The target is a bacterial DUF6908 domain-containing protein.

Target sequence: MMKLYQAFATDLNQLLNSARAVRITVPGYMPLSVEEIGSSGDGYRLVSLCHYGEQNGDLMRDPDIVFLFHNLPDGAAAEPVSFRNDYLGIVQEVYRYDETGRRTHVVPSLKQELKEFARAWLATLREQGFFARTAVREILSP

Starting nanobody, numbered sequentially along the chain: QVQLVESGGGLVQVGGSLRLSCVVSGSSFIIYLMGWYRQAPGKRREMVADIPSSGHANYAGSVKGRFTISRDNAKKTSYLQMNNVKPEDTGVYYCRLLSFGLYWGQGTQVTVSS

Backbone model:
Amino acid sequence: MMKLYQAFATDLNQLLNSARAVRITVPGYMPLSVEEIGSSGDGYRLVSLCHYGEQNGDLMRDPDIVFLFHNLPDGAAAEPVSFRNDYLGIVQEVYRYDETGRRTHVVPSLKQELKEFARAWLATLREQGFFARTAVREILSP
Amino acid sequence: QVQLVESGGGLVQVGGSLRLSCVVSGSSFIIYLMGWYRQAPGKRREMVADIPSSGHANYAGSVKGRFTISRDNAKKTSYLQMNNVKPEDTGVYYCRLLSFGLYWGQGTQVTVSS
Repeated sequence: MMKLYQAFATDLNQLLNSARAVRITVPGYMPLSVEEIGSSGDGYRLVSLCHYGEQNGDLMRDPDIVFLFHNLPDGAAAEPVSFRNDYLGIVQEVYRYDETGRRTHVVPSLKQELKEFARAWLATLREQGFFARTAVREILSP
Repeated sequence: QVQLVESGGGLVQVGGSLRLSCVVSGSSFIIYLMGWYRQAPGKRREMVADIPSSGHANYAGSVKGRFTISRDNAKKTSYLQMNNVKPEDTGVYYCRLLSFGLYWGQGTQVTVSS
């Protein structure tokens, strides 16, 4: 439902705090990155929410959820549209696009699953202190 | 249907050791974060430790250096090794799973006696 997507947008915008990309550190946890990463095939702003680990010197996403932003009359809404976990070898996308940027395919079960995951994960991040003012916040350059 | 089955709770003497286990069963789900929480009588449930798919564990300050969380991704199992236990470690220990939702086990009692 759009109320939940609006809550995601509120949370992501709070983490970004007017920046386009940030890294947030809470002692003991993997760094959390929130980054504008471009546009979808059909022109919507994409924001990545990603924990990065490290394996043999390589950065590993654990996980990376990409949100697609909608501008609604009553505020922004963020729809989770992809999931990636490099340790588990998982890459999943809700939408496929043709060369002209039109959506050609949707995976409805994944759309529902990512919504539930994003809700649970953002709640967990808040519990862990990533939204607290004591978290160390670093603005990242494009 | 996702189910969490905890084992290993019981009575342990101050300074002793105990190992808790939590097995996740059910359909294929992405298992992102496994954790252990505890609740003493009259207190709120608090985080003890958690461990994501990478194995990069995190601990509450009160247990750091004494407890170790680990996970076996193939067996969908998390473990909590409790060493040098103290009376304040007494409580109900709950397994927690972050997947396509938040899931909790039923809890297992740990009682530290002198």

All structures and binding outcomes here are computed, and none has been tested experimentally.

## Design 1: positions 54, 56 and 100

The mutations evaluated are Ser54→Ala and His56→Lys in CDR2 and Phe100→Met in CDR3, and the result is a looser predicted binder than the starting nanobody, which remains the reference. Originally, Ser54 hydrogen-bonds to target Asp62, His56 lies against target Tyr29 and Met30, and Phe100 meets target Glu113 and Phe117. The variant cannot be placed reliably, and no single mutation can be blamed.

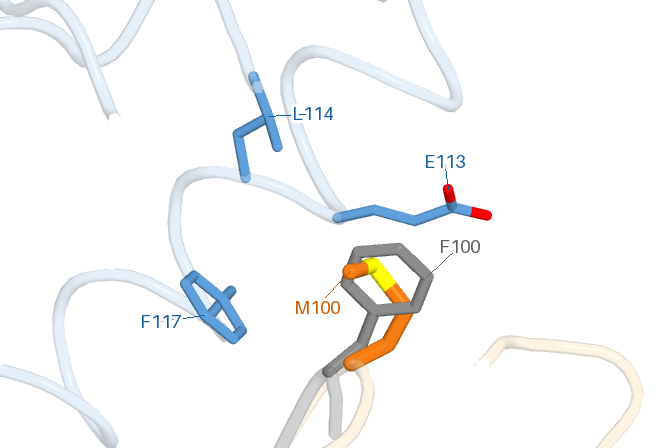
Phe100→Met near target Glu113, Leu114 and Phe117, with the old side chain gray, the new one orange and target residues blue. The close-ups each come from a single predicted structure, whose polar contacts are dashed; the description keeps to bonds found in a majority of the models.

## Design 2: position 54

Modelling suggests that Ser54→Thr hinders recognition of the target. Ser54 bonds to target Asp62 through both backbone and side chain and rests against Tyr87. Threonine keeps the hydroxyl yet yields no dependable binding geometry, so its extra methyl group may not fit.

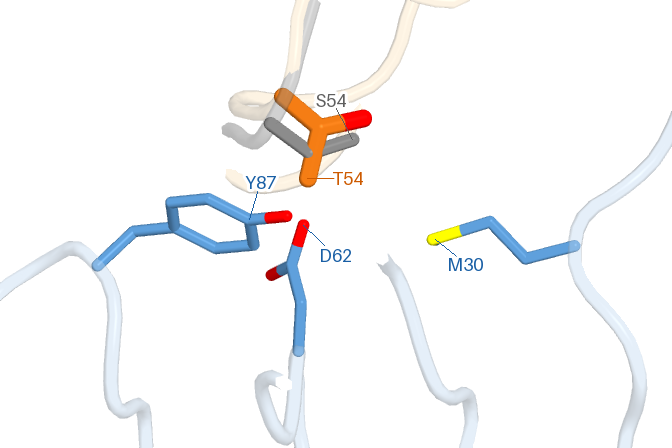
Ser54→Thr with target Met30, Asp62 and Tyr87.

## Design 3: positions 54, 99 and 100

With Ser54→Met, Ser99→Lys and Phe100→Met, predicted affinity falls. The mutations remove the hydroxyl that bonds to target Asp62, add a long cation where Ser99 only grazes target Phe117, and replace the neighbouring ring. The pose is uncertain, and the effects cannot be separated.

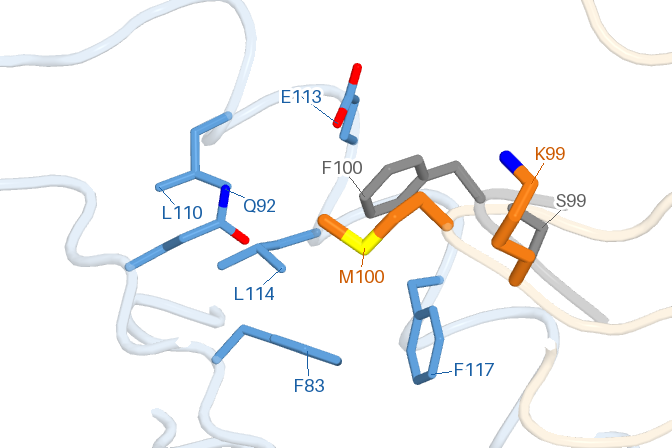
Phe100→Met and Ser99→Lys with target Phe83, Leu110, Glu113 and Phe117.

## Design 4: position 100

Against the reference, Phe100→Arg is predicted to bind better, and it is carried forward. Arginine gives up the ring's contact with target Phe117 but stays against Glu113 and forms a salt bridge with it. A cation plausibly suits this acidic helical surface. Binder Phe29 also gains contacts with target Phe83, Gln92 and Leu110.

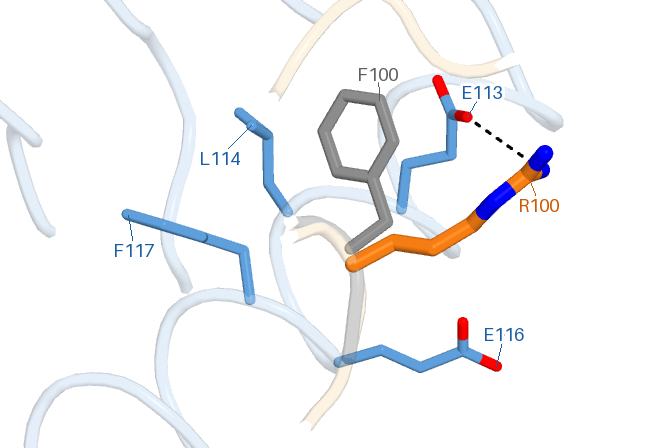
Phe100→Arg with target Glu113, Leu114, Glu116 and Phe117.

## Design 5: position 100

For Arg100→Met, computed affinity goes down. Methionine is long and flexible like arginine, but it cannot form the salt bridge to target Glu113, and no clear pose emerges. Charge therefore seems to matter more than reach, and Arg100 stays.

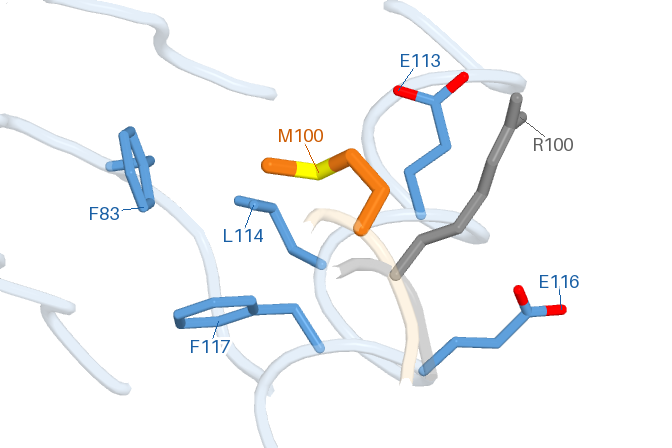
Arg100→Met with target Glu113, Glu116 and Phe117.

## Design 6: position 32

The Tyr32→His variant, altered in CDR1, is predicted to bind better and becomes the reference. Tyrosine bonds to the backbone of target Asp62 and touches Pro63, Phe117 and Trp121. The smaller histidine loses Trp121 but keeps the other contacts and hydrogen-bonds to Asp62. Elsewhere, binder Ser53 adds a backbone bond to Asp62, Asn73 reaches target Leu88 and Arg100 reaches target Glu116, while Leu102 slips from target Ala120. The gain may come from this wider adjustment.

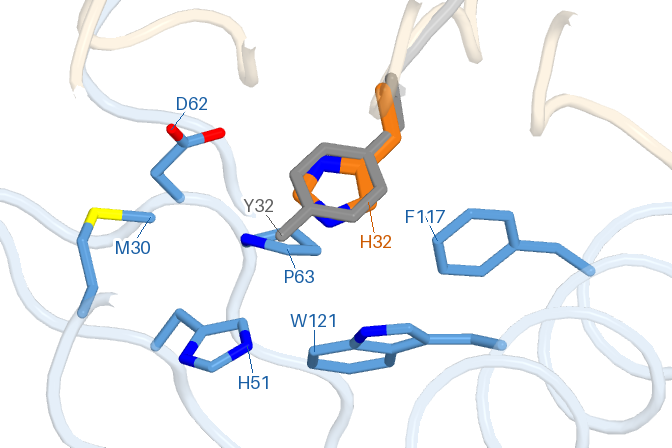
Tyr32→His with target Asp62, Pro63, Phe117 and Trp121.

## Design 7: position 52

The next mutation, Pro52→Phe in CDR2, gives a looser predicted binder and is dropped. Proline touches only target Met30, whereas phenylalanine also reaches Tyr29, His51 and Asp62, and binder His56 gains a bond to the backbone of target Gly28. These added contacts do not explain the loss. Proline's rigidity may help shape the loop.

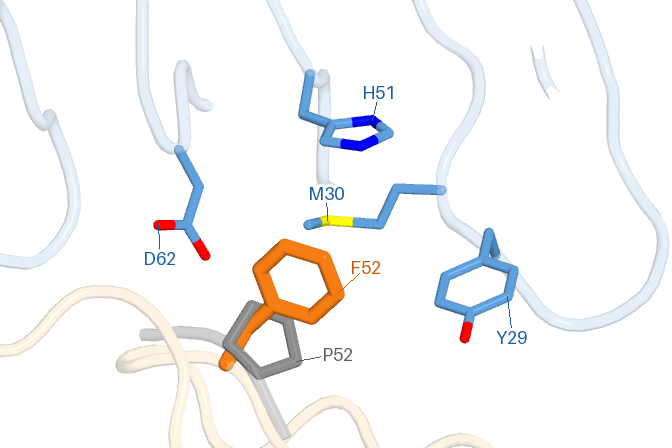
Pro52→Phe with target Tyr29, Met30, His51 and Asp62.

## Design 8: positions 30, 98 and 102

Modelling suggests that Ile30→Phe, Leu98→Glu and Leu102→Val together severely hinder recognition, leaving no trustworthy pose. In the reference, Ile30 contacts target Phe83, Glu113 and Phe117, while Leu102 is marginal. Leu98 covers target Phe117, Ala120, Trp121 and Thr124. A carboxylate on that largely nonpolar patch is a plausible cause, although it is not tested alone.

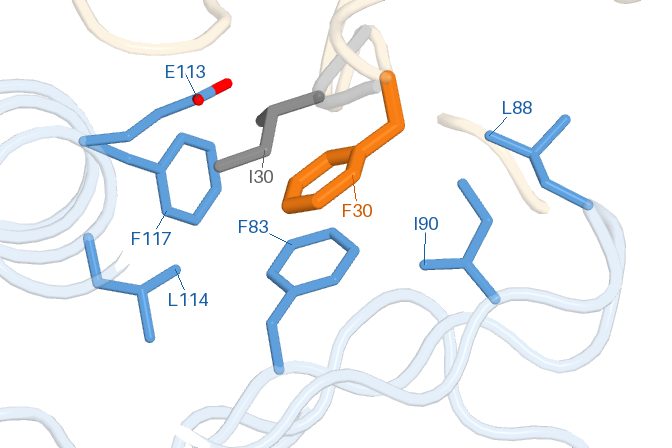
Ile30→Phe, with the variant laid onto the reference pose, near target Phe83, Leu88 and Phe117.

## Design 9: positions 29, 33 and 53

With Phe29→Trp, Leu33→Pro and Ser53→Gly, predicted affinity drops sharply and the placement becomes unreliable. Tryptophan may crowd the site Phe29 occupies among target Phe83, Ile90, Gln92, Leu110 and Glu113. Leu33 has little target contact, but proline could distort the backbone. Glycine removes the hydroxyl with which Ser53 bonds to target Asp62 and Asn85. Any of these could contribute.

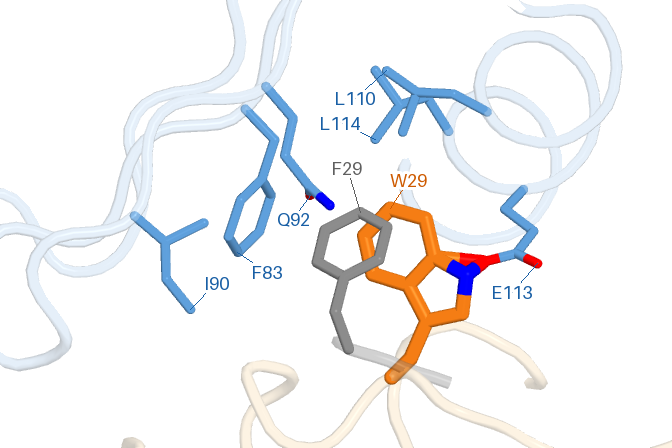
Phe29→Trp with target Phe83, Ile90, Gln92, Leu110 and Glu113.

## Design 10: positions 28, 54 and 99

Against the reference, Ser28→Arg, Ser54→Val and Ser99→Trp are predicted to bind far worse, with no credible pose. Ser28 and Ser54 had hydrogen-bonded to target Glu113 and Asp62, respectively, and tryptophan adds bulk where Ser99 only brushes target Phe117. The cause is unresolved, but the result again fits a preference for serine at 54.

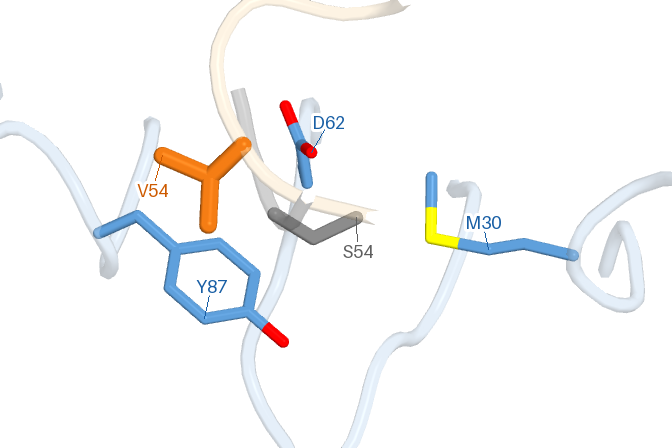
Ser54→Val with target Met30, Asp62 and Tyr87.

## Design 11: position 102

For Leu102→Ile in CDR3, computed affinity goes up, and the mutation joins the reference. Leucine only skims target Ala120 and Thr124, while isoleucine settles against Ala120. Branching nearer the backbone probably gives a closer nonpolar fit to this small helical residue.

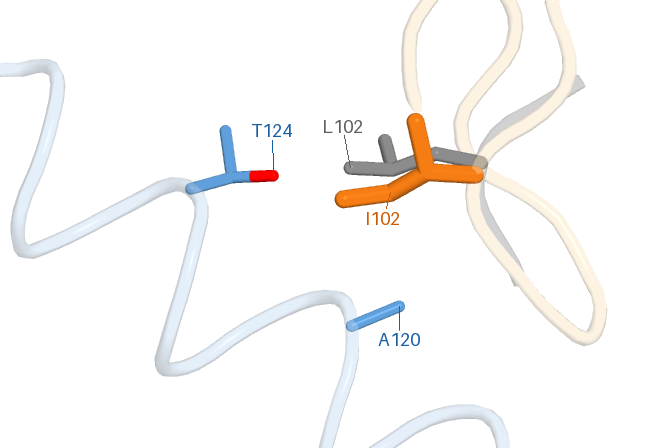
Leu102→Ile with target Ala120 and Thr124.

## Design 12: position 53

The Ser53→Tyr variant is predicted to bind about as well as the reference and is not adopted. It loses serine's hydrogen bonds to target Asp62 and Asn85, keeps contact with Leu88 and adds Tyr87. The ring's packing may offset the lost bonds.

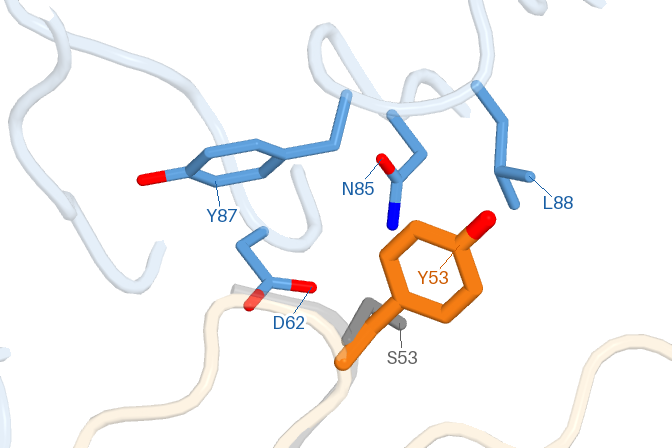
Ser53→Tyr with target Asp62, Asn85, Tyr87 and Leu88.

## Design 13: position 53

The mutation evaluated is Ser53→His, and the predicted binder is about as tight as the reference, which stands. Histidine retains only the contact with target Leu88. With no new contact to compensate, this suggests that the hydrogen bonds at 53 contribute little net benefit.

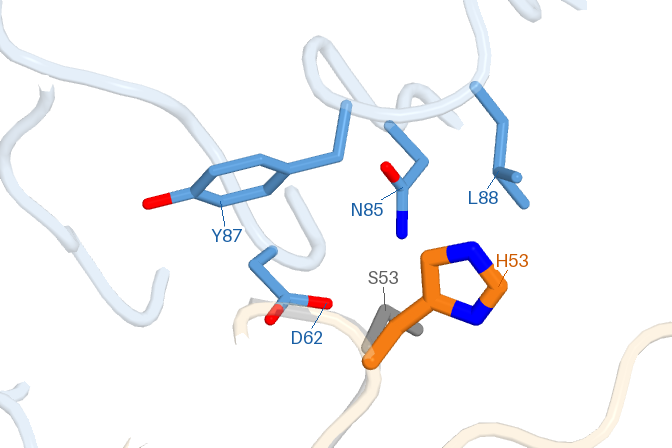
Ser53→His with target Asp62, Asn85, Tyr87 and Leu88.

## Design 14: positions 32, 53 and 56

Modelling suggests that His32→Tyr, Ser53→Thr and His56→Phe together enhance recognition, and all three are carried forward. His32 shows no hydrogen bond in the current reference, and tyrosine restores the one to the backbone of target Asp62. Thr53 keeps a bond to Asp62 and contact with Leu88, but loses serine's backbone bond and its link to Asn85. Phe56 covers target Tyr29 as well as Met30, a pair suited to a nonpolar ring, and binder Ser54 now also presses against Asp62. Credit belongs to the combination, so this does not show that tyrosine alone beats histidine at 32.

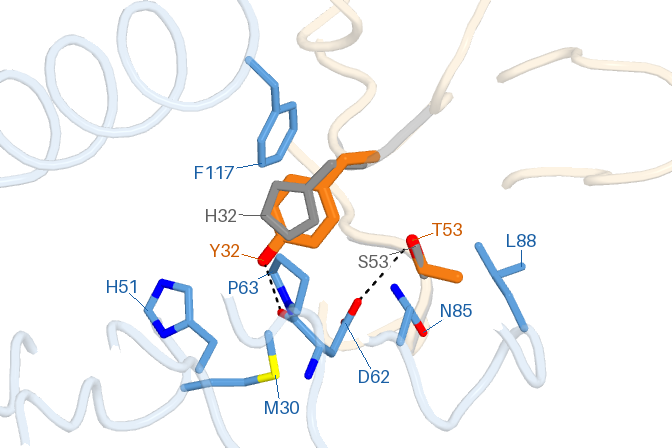
His32→Tyr and Ser53→Thr with target Asp62, Pro63, Asn85, Leu88 and Phe117.

## Design 15: position 30

With Ile30→Val in CDR1, predicted affinity is essentially unchanged, and isoleucine is kept. Valine retains contact with target Phe83 and adds Leu88. Binder Thr53 gains a bond to target Asn85, while Arg100 loses its salt bridge to target Glu113, and these shifts may cancel.

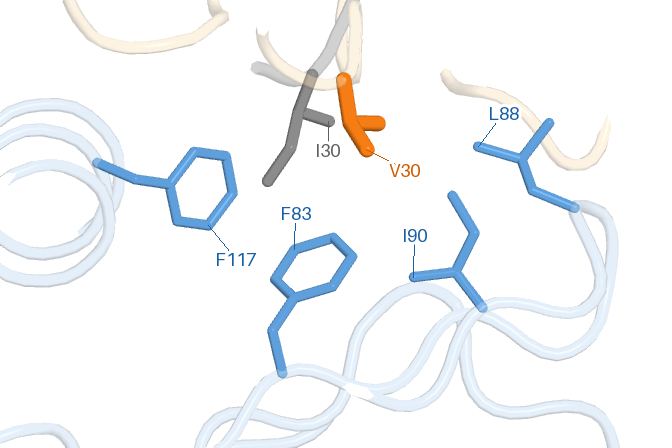
Ile30→Val with target Phe83, Leu88, Ile90 and Phe117.

## What the predictions favor

Design 14 is the best overall, with a confidently modelled interface and far better predicted binding than the start. Its net mutations are Ser53→Thr, His56→Phe, Phe100→Arg and Leu102→Ile.

Final sequence: QVQLVESGGGLVQVGGSLRLSCVVSGSSFIIYLMGWYRQAPGKRREMVADIPTSGFANYAGSVKGRFTISRDNAKKTSYLQMNNVKPEDTGVYYCRLLSRGIYWGQGTQVTVSS

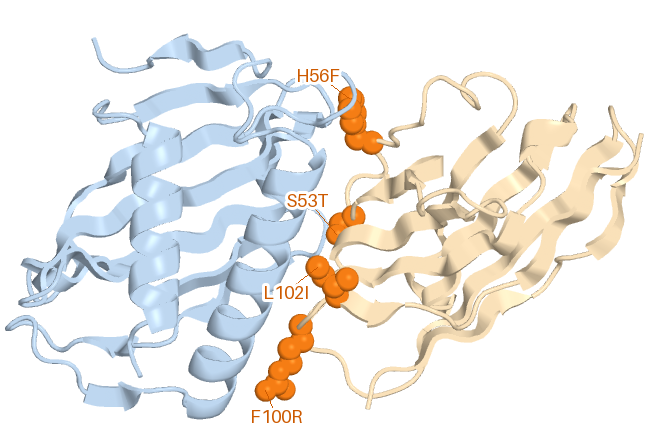
The final complex, with the target pale blue, the binder pale orange and side chains that differ from the start as orange spheres.

On the target's helical surface, the predictions favor cations at the acidic sites and aliphatic side chains between them. Binder Arg100 pairs with target Glu113 and Glu116, and Arg96, never varied, pairs with Glu127. Leu98 covers target Ala120, Trp121 and Thr124, with Ile102 also against Ala120.

Around target Asp62, they favor hydrogen-bond donors: serine at binder position 54 and tyrosine or histidine at 32. Position 53 is more permissive. Nonpolar contacts complete the interface, with binder Phe29 and isoleucine or valine at 30 on target Phe83, and Pro52 and Phe56 at the target's Tyr29–Met30 loop.

The clearest changes to avoid are threonine at 54, phenylalanine at 52 and loss of the charge at 100. Other replacements of Ser54, glutamate at 98, proline at 33 and added bulk at 29, 30 or 99 are suspect, but were tested only in combination.